A helical minibinder against an EAL domain-containing protein

The surface covered by the binder consisted mainly of one face of a target helix, largely hydrophobic but edged with charged residues, together with parts of the neighbouring strands and a short helix. The target was an EAL domain-containing protein from Gammaproteobacteria, possibly a single domain of the full protein, and the 85-residue binder met it through its second and fourth helices.

Target sequence: MDYLKIDGQFIRNLSQDPVDLAMVRSINEVAHILGKRTVAEFVESEAIMQQLIDLRVDYAQGFFVGQSVPLKTILQTQRQA

Starting binder sequence: MDEILREFRDFLEGMPNGEENARRFIRQLRRATGVEDEDEGEDEVEPLSSGELYEAFKRLLERYKNSPRLMEAFLRFVRRLKRAQ

A model of the two together, with the target as the first chain:
């Protein structure tokens, strides 16, 4: 499975910049049409992680999450708590 | 194709940060589509001008002109960016 890393510059301001949100949403769509999975870099807050889950980005990576983790797995863990 | 290119030019010219955002957009699209040479990214050339960004996007469209799903996604992408700013 091929992976596409989404530039951290879009992720850092995702919750505050509608242009960055539009870019991540569209880059994710293009990657999925091409059969790739997406990894968001520099995920540093819960708010950004929730937006990435809503956008259906496949993995998140950064200080908040550490190594790459599937976002579906993070949702299941939080919901069980 | 012509509609998508026209929309992209409008984005480049009509947005406060259009050129900068287009530069980031093209870089990400090249990564997603596998067009970019990894060696070229190492020794970088100057940032692409508006004309070079337009031509870079045009080459991506020509490469994928036979993929309606990607062409539609590219159009949606440009329109979404224009609407966001």
């Amino acid at each position: 499975m091929d992976y596409l890393k989404i530039d951290g510059q879009f992720i850092r301001n995702l919750s505050q910049d509608p242009v960055d949100l539009a870019m991540v949403r569209s880059i994710n769509e293009v990657a999925h049409i091409l059969g790739k999975r997406t990894v968001a870099e520099f995920v540093e807050s819960e708010a950004i992680m929730q937006q990435l889950i809503d956008l259906r980005v496949d993995y998140a990576q950064g200080f908040f999450v550490g190594q790459s983790v599937p976002l579906k797995t993070i949702l299941q863990t939080q919901r069980q708590a | 194709m012509d509609e998508i290119l026209r929309e992209f030019r409008d984005f480049l010219e009509g947005m406060p940060n259009g050129e900068e955002n287009a530069r980031r957009f093209i870089r990400q699209l090249r990564r997603a589509t596998g067009v970019e040479d990894e060696d070229e990214g190492e020794d970088e050339v100057e940032p692409l001008s508006s004309g070079e960004l337009y031509e870079a996007f045009k080459r991506l469209l020509e490469r994928y002109k036979n993929s309606p799903r990607l062409m539609e996604a590219f159009l949606r992408f440009v329109r979404r960016l224009k609407r966001a700013q």

Nothing was measured in the laboratory, and every structure and outcome described here was computed. In each round, a script introduced mutations into the best design so far, and the variant was compared with that design.

Looking at p.Asn21Leu, tested in round 1, the predicted verdict on binding was neutral. In binder helix 2, leucine lay against target Val19 and Met23 just as asparagine had. Its greater hydrophobicity brought no new partner, and the starting design was retained.

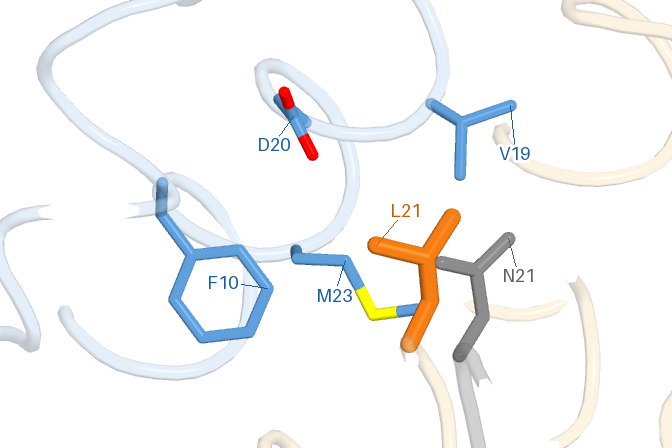
Binder p.Asn21Leu near target Phe10, Val19, Asp20 and Met23, with the old side chain in gray, the new one in orange and target residues in blue. The close-ups each come from a single predicted structure, whose polar contacts are dashed; only those that persist from model to model count as bonds in the text.

In round 2, engagement of the target by the p.Leu70Val variant was predicted to remain about the same. Leu70, in helix 4, had rested on target Val30, Ile33 and Leu34, whereas the shorter valine only grazed Ile33 and Leu34. Binder Gln28 gained a hydrogen bond to the backbone of target Asp7, perhaps offsetting contacts lost here and elsewhere. The mutation was not kept.

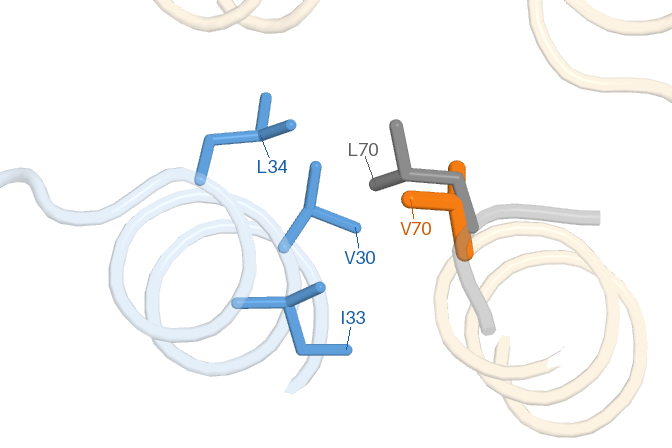
Binder p.Leu70Val with target Val30, Ile33 and Leu34.

Once p.Phe25Trp, p.Leu70Val and p.Phe77Leu were combined in round 3, the binder was predicted to hold the target more loosely. Tryptophan preserved the contact between binder position 25 and target Met23. However, Phe77 in helix 4 had spanned target Met23, Ser26 and Ile27, and leucine reached only Ser26. Since Val70 had been tolerated alone, the missing aromatic ring was a plausible cause, although the bulkier tryptophan could have contributed.

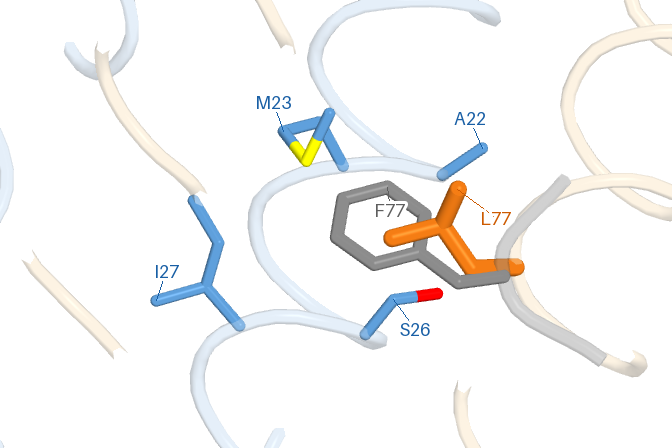
Binder p.Phe77Leu with target Ala22, Met23, Ser26 and Ile27.

For p.Arg27Lys, p.Leu29Asn and p.Ala32Val in round 4, the computed verdict was strongly unfavorable. The variant could not be placed reliably on the target. In helix 2, Arg27 had only brushed target Asp7, but Leu29 had covered target Val30, and Ala32 had fitted against target Leu4 while its backbone hydrogen-bonded to target Lys36. A polar asparagine on a hydrophobic patch, or a branched valine in a tight space, may have disturbed this fit.

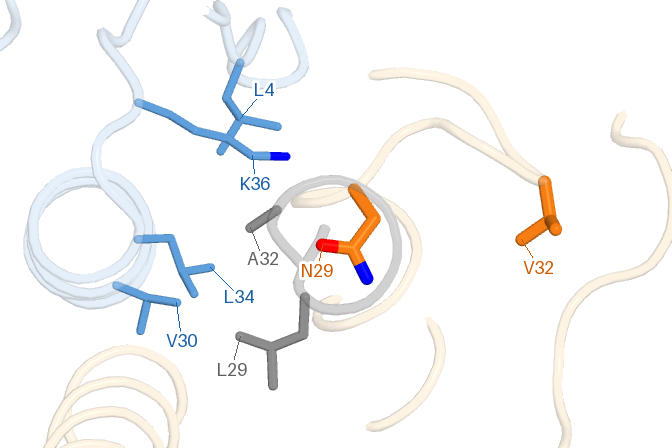
Binder p.Ala32Val and p.Leu29Asn, superimposed on the earlier design's pose, with target Leu4, Val30, Leu34 and Lys36.

Engagement by the round 5 variant, carrying p.Arg27Lys, p.Leu70Ala and p.Arg76Phe, was predicted to fall sharply. No dependable binding arrangement emerged. Alanine offered little to the hydrophobic patch beneath binder Leu70, and phenylalanine could not reproduce the salt bridge from Arg76, in helix 4, to target Glu29. Either loss might have mattered.

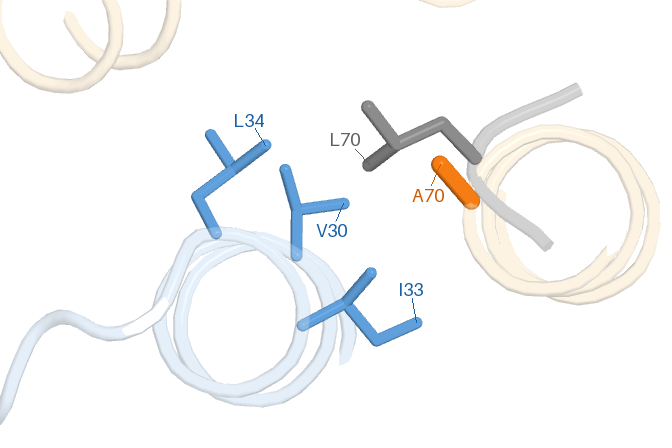
Binder p.Leu70Ala with target Val30, Ile33 and Leu34.

With p.Arg80Gln in round 6, the binder was expected to bind less tightly. Arg80, in helix 4, had lain against target Ala22 and Arg25, hydrogen-bonded to target Ser26 and formed a salt bridge with target Glu29. Glutamine kept only the packing against Arg25. The polar interactions of arginine thus appeared to outweigh any repulsion from that nearby positive charge.

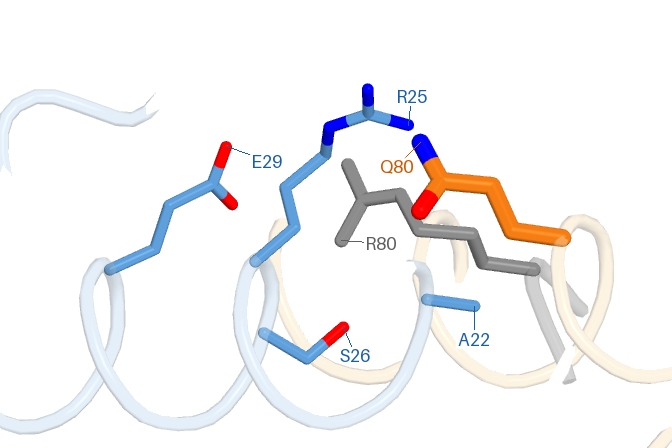
Binder p.Arg80Gln with target Ala22, Arg25, Ser26 and Glu29.

Turning to p.Phe25Thr, p.Phe77Met and p.Ala84Pro in round 7, the predicted verdict was markedly unfavorable. The position of the binder became uncertain. Both phenylalanines that had met target Met23 were gone, and proline, which disrupts helices, replaced an alanine that had touched target Pro18 and Val19 from the end of helix 4. These effects could not be separated.

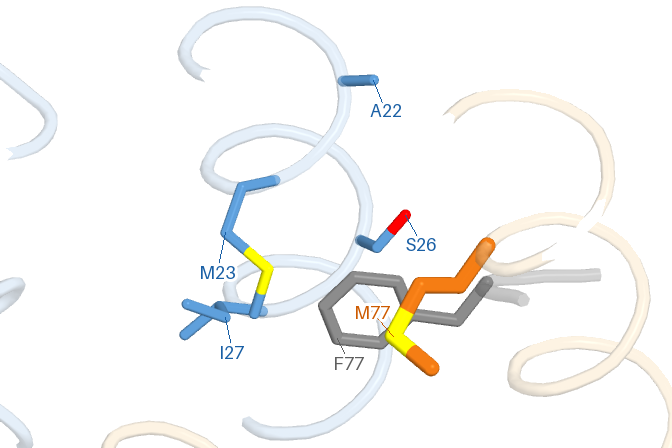
Binder p.Phe77Met with target Ala22, Met23, Ser26 and Ile27.

In round 8, modelled engagement by the p.Arg76His variant waned. Histidine, shorter and mostly uncharged, lost the salt bridge to target Glu29 and found no stable partner. Binder Phe77 also lost target Ile27, and binder Arg80 lost target Ala22, suggesting that the bridge helped to seat helix 4.

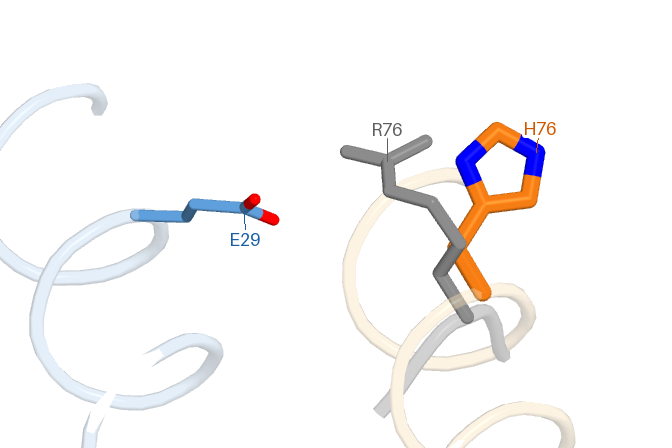
Binder p.Arg76His with target Glu29.

Once p.Thr33Ile was introduced in round 9, the binder was predicted to bind much as before. At the end of helix 2, both branched side chains rested on target Leu34, so the threonine hydroxyl seemed dispensable. The starting design remained the best design so far.

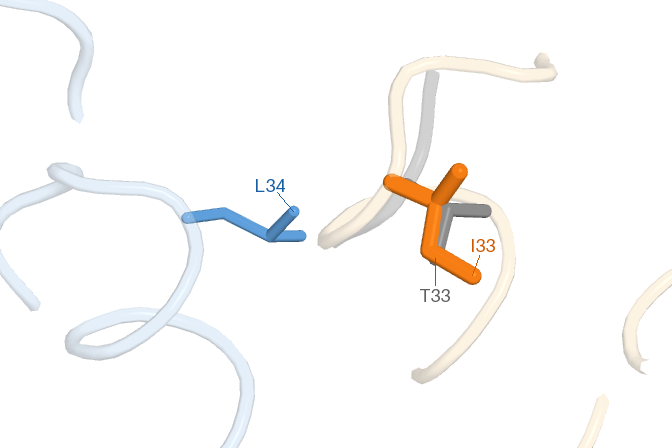
Binder p.Thr33Ile with target Leu34.

For p.Ala73Gly, p.Arg76Tyr and p.Leu81Phe in round 10, the computed verdict was heavily unfavorable. Modelling gave no trustworthy complex. Within helix 4, Ala73 had lightly touched target Val30 and Ile33, and Leu81 had sat against target Ala22 and Met23. Glycine may have loosened the helix and phenylalanine crowded the interface, while tyrosine again removed the charge facing target Glu29.

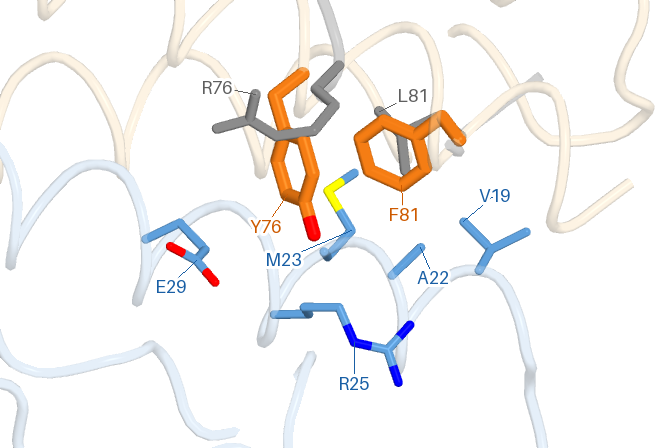
Binder p.Leu81Phe and p.Arg76Tyr with target Val19, Ala22, Met23, Arg25 and Glu29.

Engagement by the p.Arg31Phe variant of round 11 was predicted to persist essentially unchanged. Arg31, in helix 2, had skimmed target Leu4, Lys5 and Lys36, and phenylalanine skimmed only Leu4. The position was apparently too peripheral for a ring to help, and arginine was retained.

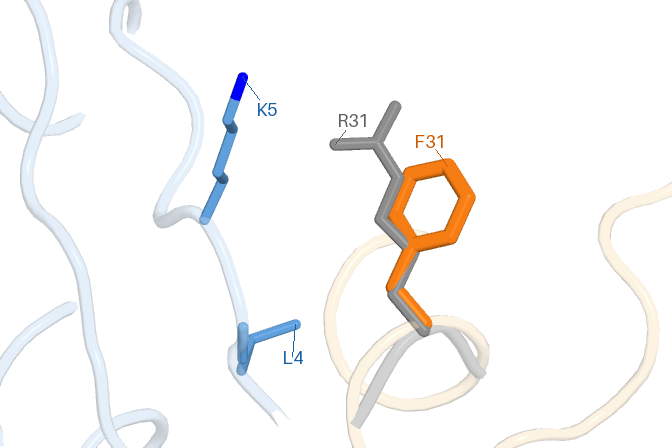
Binder p.Arg31Phe with target Leu4 and Lys5.

With p.Gln28His, p.Gly34Glu and p.Arg69Trp in round 12, the binder was expected to bind far more weakly. Its placement was no longer well defined. Gln28 in helix 2 had contacted target Phe10 and Ile27, Gly34 in the following loop had lain near target Lys36, and Arg69 in helix 4 had leaned on target Ile33. Rigid rings in place of flexible side chains, or a less pliable loop, could have been responsible.

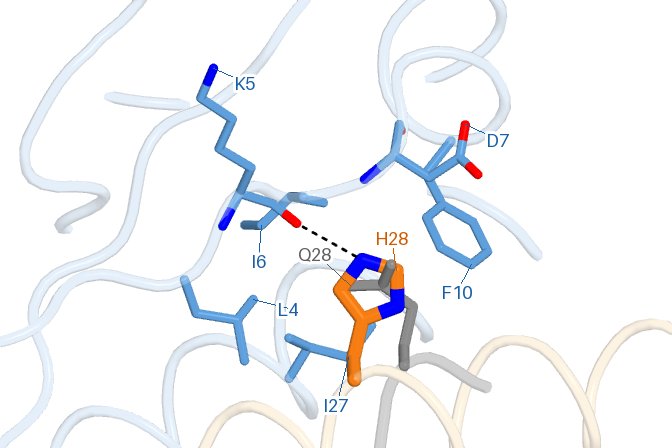
Binder p.Gln28His with target Leu4, Lys5, Ile6, Asp7, Phe10 and Ile27.

Looking at p.Phe25Met in round 13, the predicted verdict was favorable. Methionine met target Met23 as phenylalanine had, while binder Arg24 gained a hydrogen bond to target Gln9. A flexible hydrophobic side chain may have let helix 2 settle better, although the contacts alone did not establish this. The variant became the best design so far.

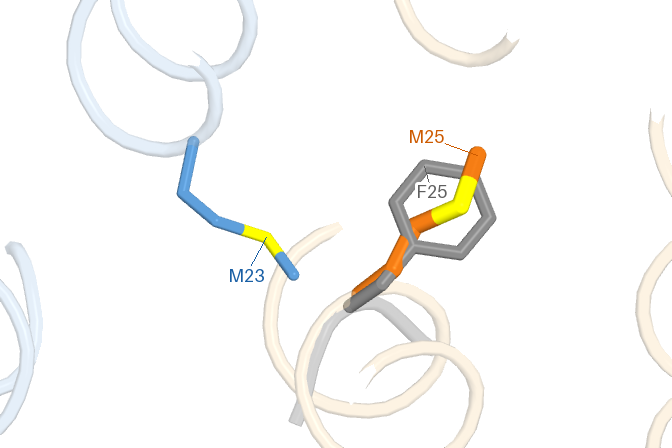
Binder p.Phe25Met with target Met23.

In round 14, computed engagement by the p.Leu70Met variant held roughly steady. In the new background, binder Leu70 covered target Ile33 and Leu34, and methionine also reached target Val30. Binder Tyr64 gained target Leu34, but binder Phe74 lost target Val30 and binder Asn21 lost target Met23. Packing seemed merely redistributed, and leucine stayed.

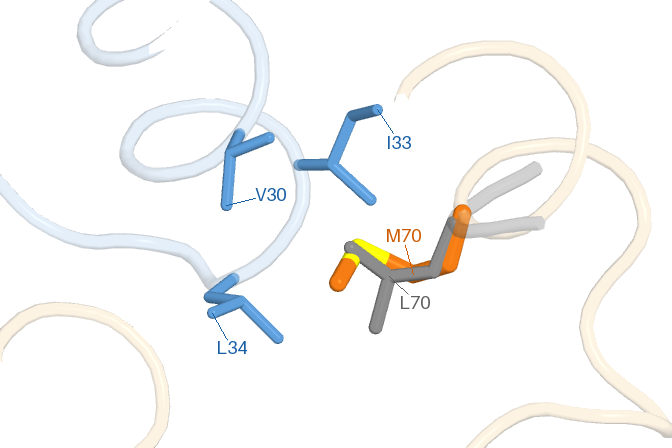
Binder p.Leu70Met with target Val30, Ile33 and Leu34.

Once p.Asn21Met, p.Arg69Ile and p.Ala73Val were added in round 15, the binder was predicted to bind much more loosely. Binder position 21 moved from target Met23 to Val19, and Ile69 kept the contact with target Ile33. Val73 pressed on target Val30 and Ile33, while binder Leu70 lost target Leu34. Valine may have wedged the helices apart, but these modest shifts did not readily explain so large a decline.

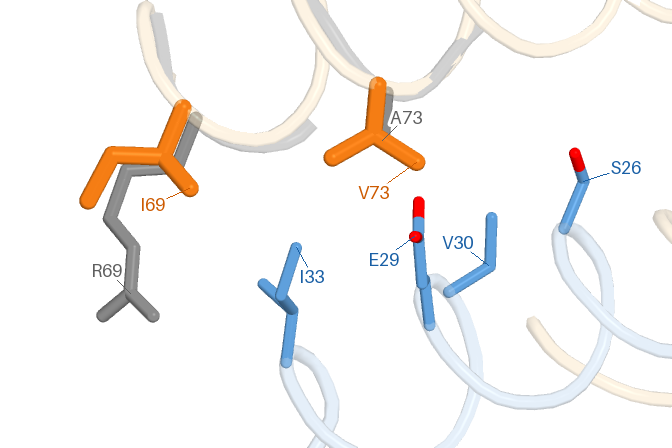
Binder p.Ala73Val and p.Arg69Ile with target Ser26, Glu29, Val30 and Ile33.

For p.Arg31Gln in round 16, the modelled verdict was neutral. Arginine had made glancing contact with target Leu4, Asp7 and Lys36, and glutamine did likewise with Leu4, Lys5 and Lys36. This again suggested a permissive edge position, and the mutation was not carried forward.

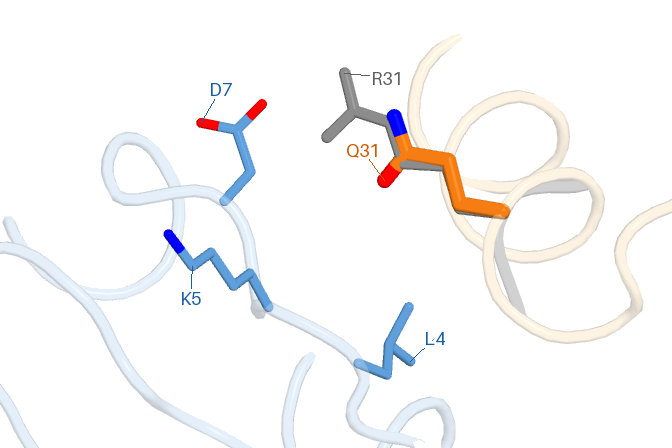
Binder p.Arg31Gln with target Leu4, Lys5 and Asp7.

Engagement by the round 17 variant, with p.Gln28Arg, p.Leu29Ile and p.Leu70Gln, was predicted to drop steeply. No convincing bound structure was obtained. The mutations put a charge where binder Gln28 had met target Phe10 and Ile27, altered the branching over target Val30, and offered a polar amide to target Ile33 and Leu34. A poor match to these hydrophobic surfaces was a reasonable inference.

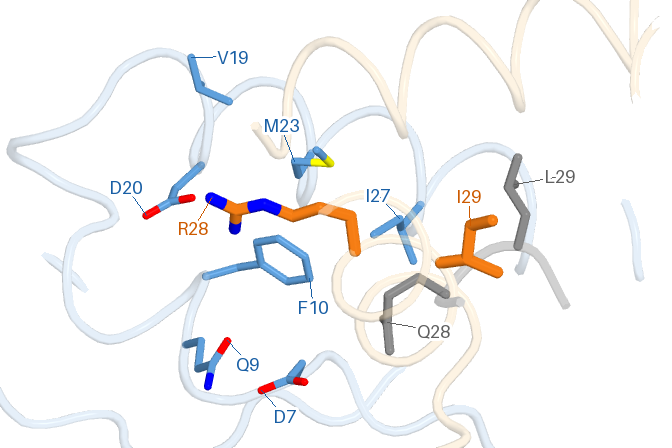
Binder p.Gln28Arg and p.Leu29Ile, superimposed on the earlier design's pose, with target Asp7, Gln9, Phe10, Val19, Asp20, Met23 and Ile27.

With p.Gln28Met, p.Glu46Ala and p.Pro47Arg in round 18, the binder was predicted to bind more tightly. Met28 retained target Phe10 and Ile27 and additionally reached target Met23, while binder Ala32 gained target Ile27. Binder loop positions 46 and 47 made no lasting target contact before or after. Better hydrophobic filling by methionine was therefore a likely explanation, though it was not tested alone. All three mutations were kept.

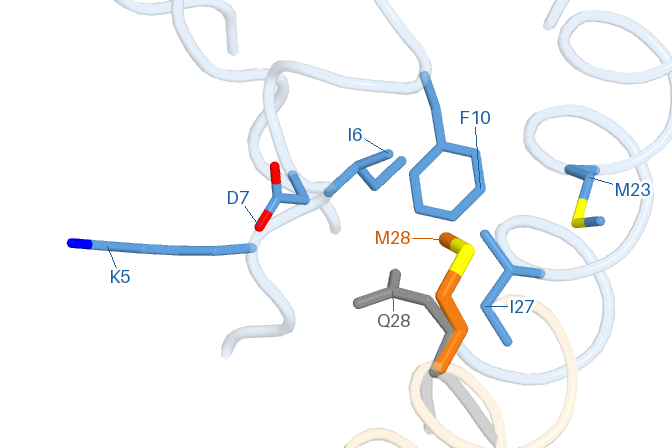
Binder p.Gln28Met with target Lys5, Ile6, Asp7, Phe10, Met23 and Ile27.

The best design overall thus carried p.Phe25Met, p.Gln28Met, p.Glu46Ala and p.Pro47Arg. Its interface was modelled with confidence, and its predicted binding was far better than that of the starting design.

Final binder sequence: MDEILREFRDFLEGMPNGEENARRMIRMLRRATGVEDEDEGEDEVARLSSGELYEAFKRLLERYKNSPRLMEAFLRFVRRLKRAQ

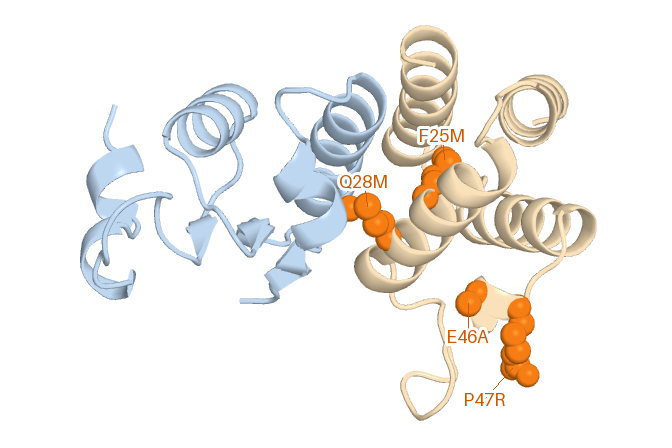
The final complex, with the target in pale blue, the binder in pale orange and the side chains that differ from the start as orange spheres.

Taken together, the predictions favored hydrophobic coverage of target Phe10, Met23, Ile27, Val30, Ile33 and Leu34. The preferred design supplied flexible methionines at binder positions 25 and 28, leucines at 29 and 81, phenylalanines at 74 and 77, and small alanines at 32, 73 and 84, although only position 25 among these was varied alone. Binder position 70 accepted leucine, valine or methionine, and positions 21, 31 and 33 tolerated the single substitutions tried.

Along the polar edge, the predictions favored binder arginines at 76 and 80 facing target Glu29, since replacing either alone weakened modelled binding, and binder Arg24 remained paired with target Asp20. On the less direct evidence of combined mutations, they also argued against polar or charged replacements over the hydrophobic face, larger residues at binder positions 32 and 73, loss of the ring at 77, and glycine or proline in helix 4.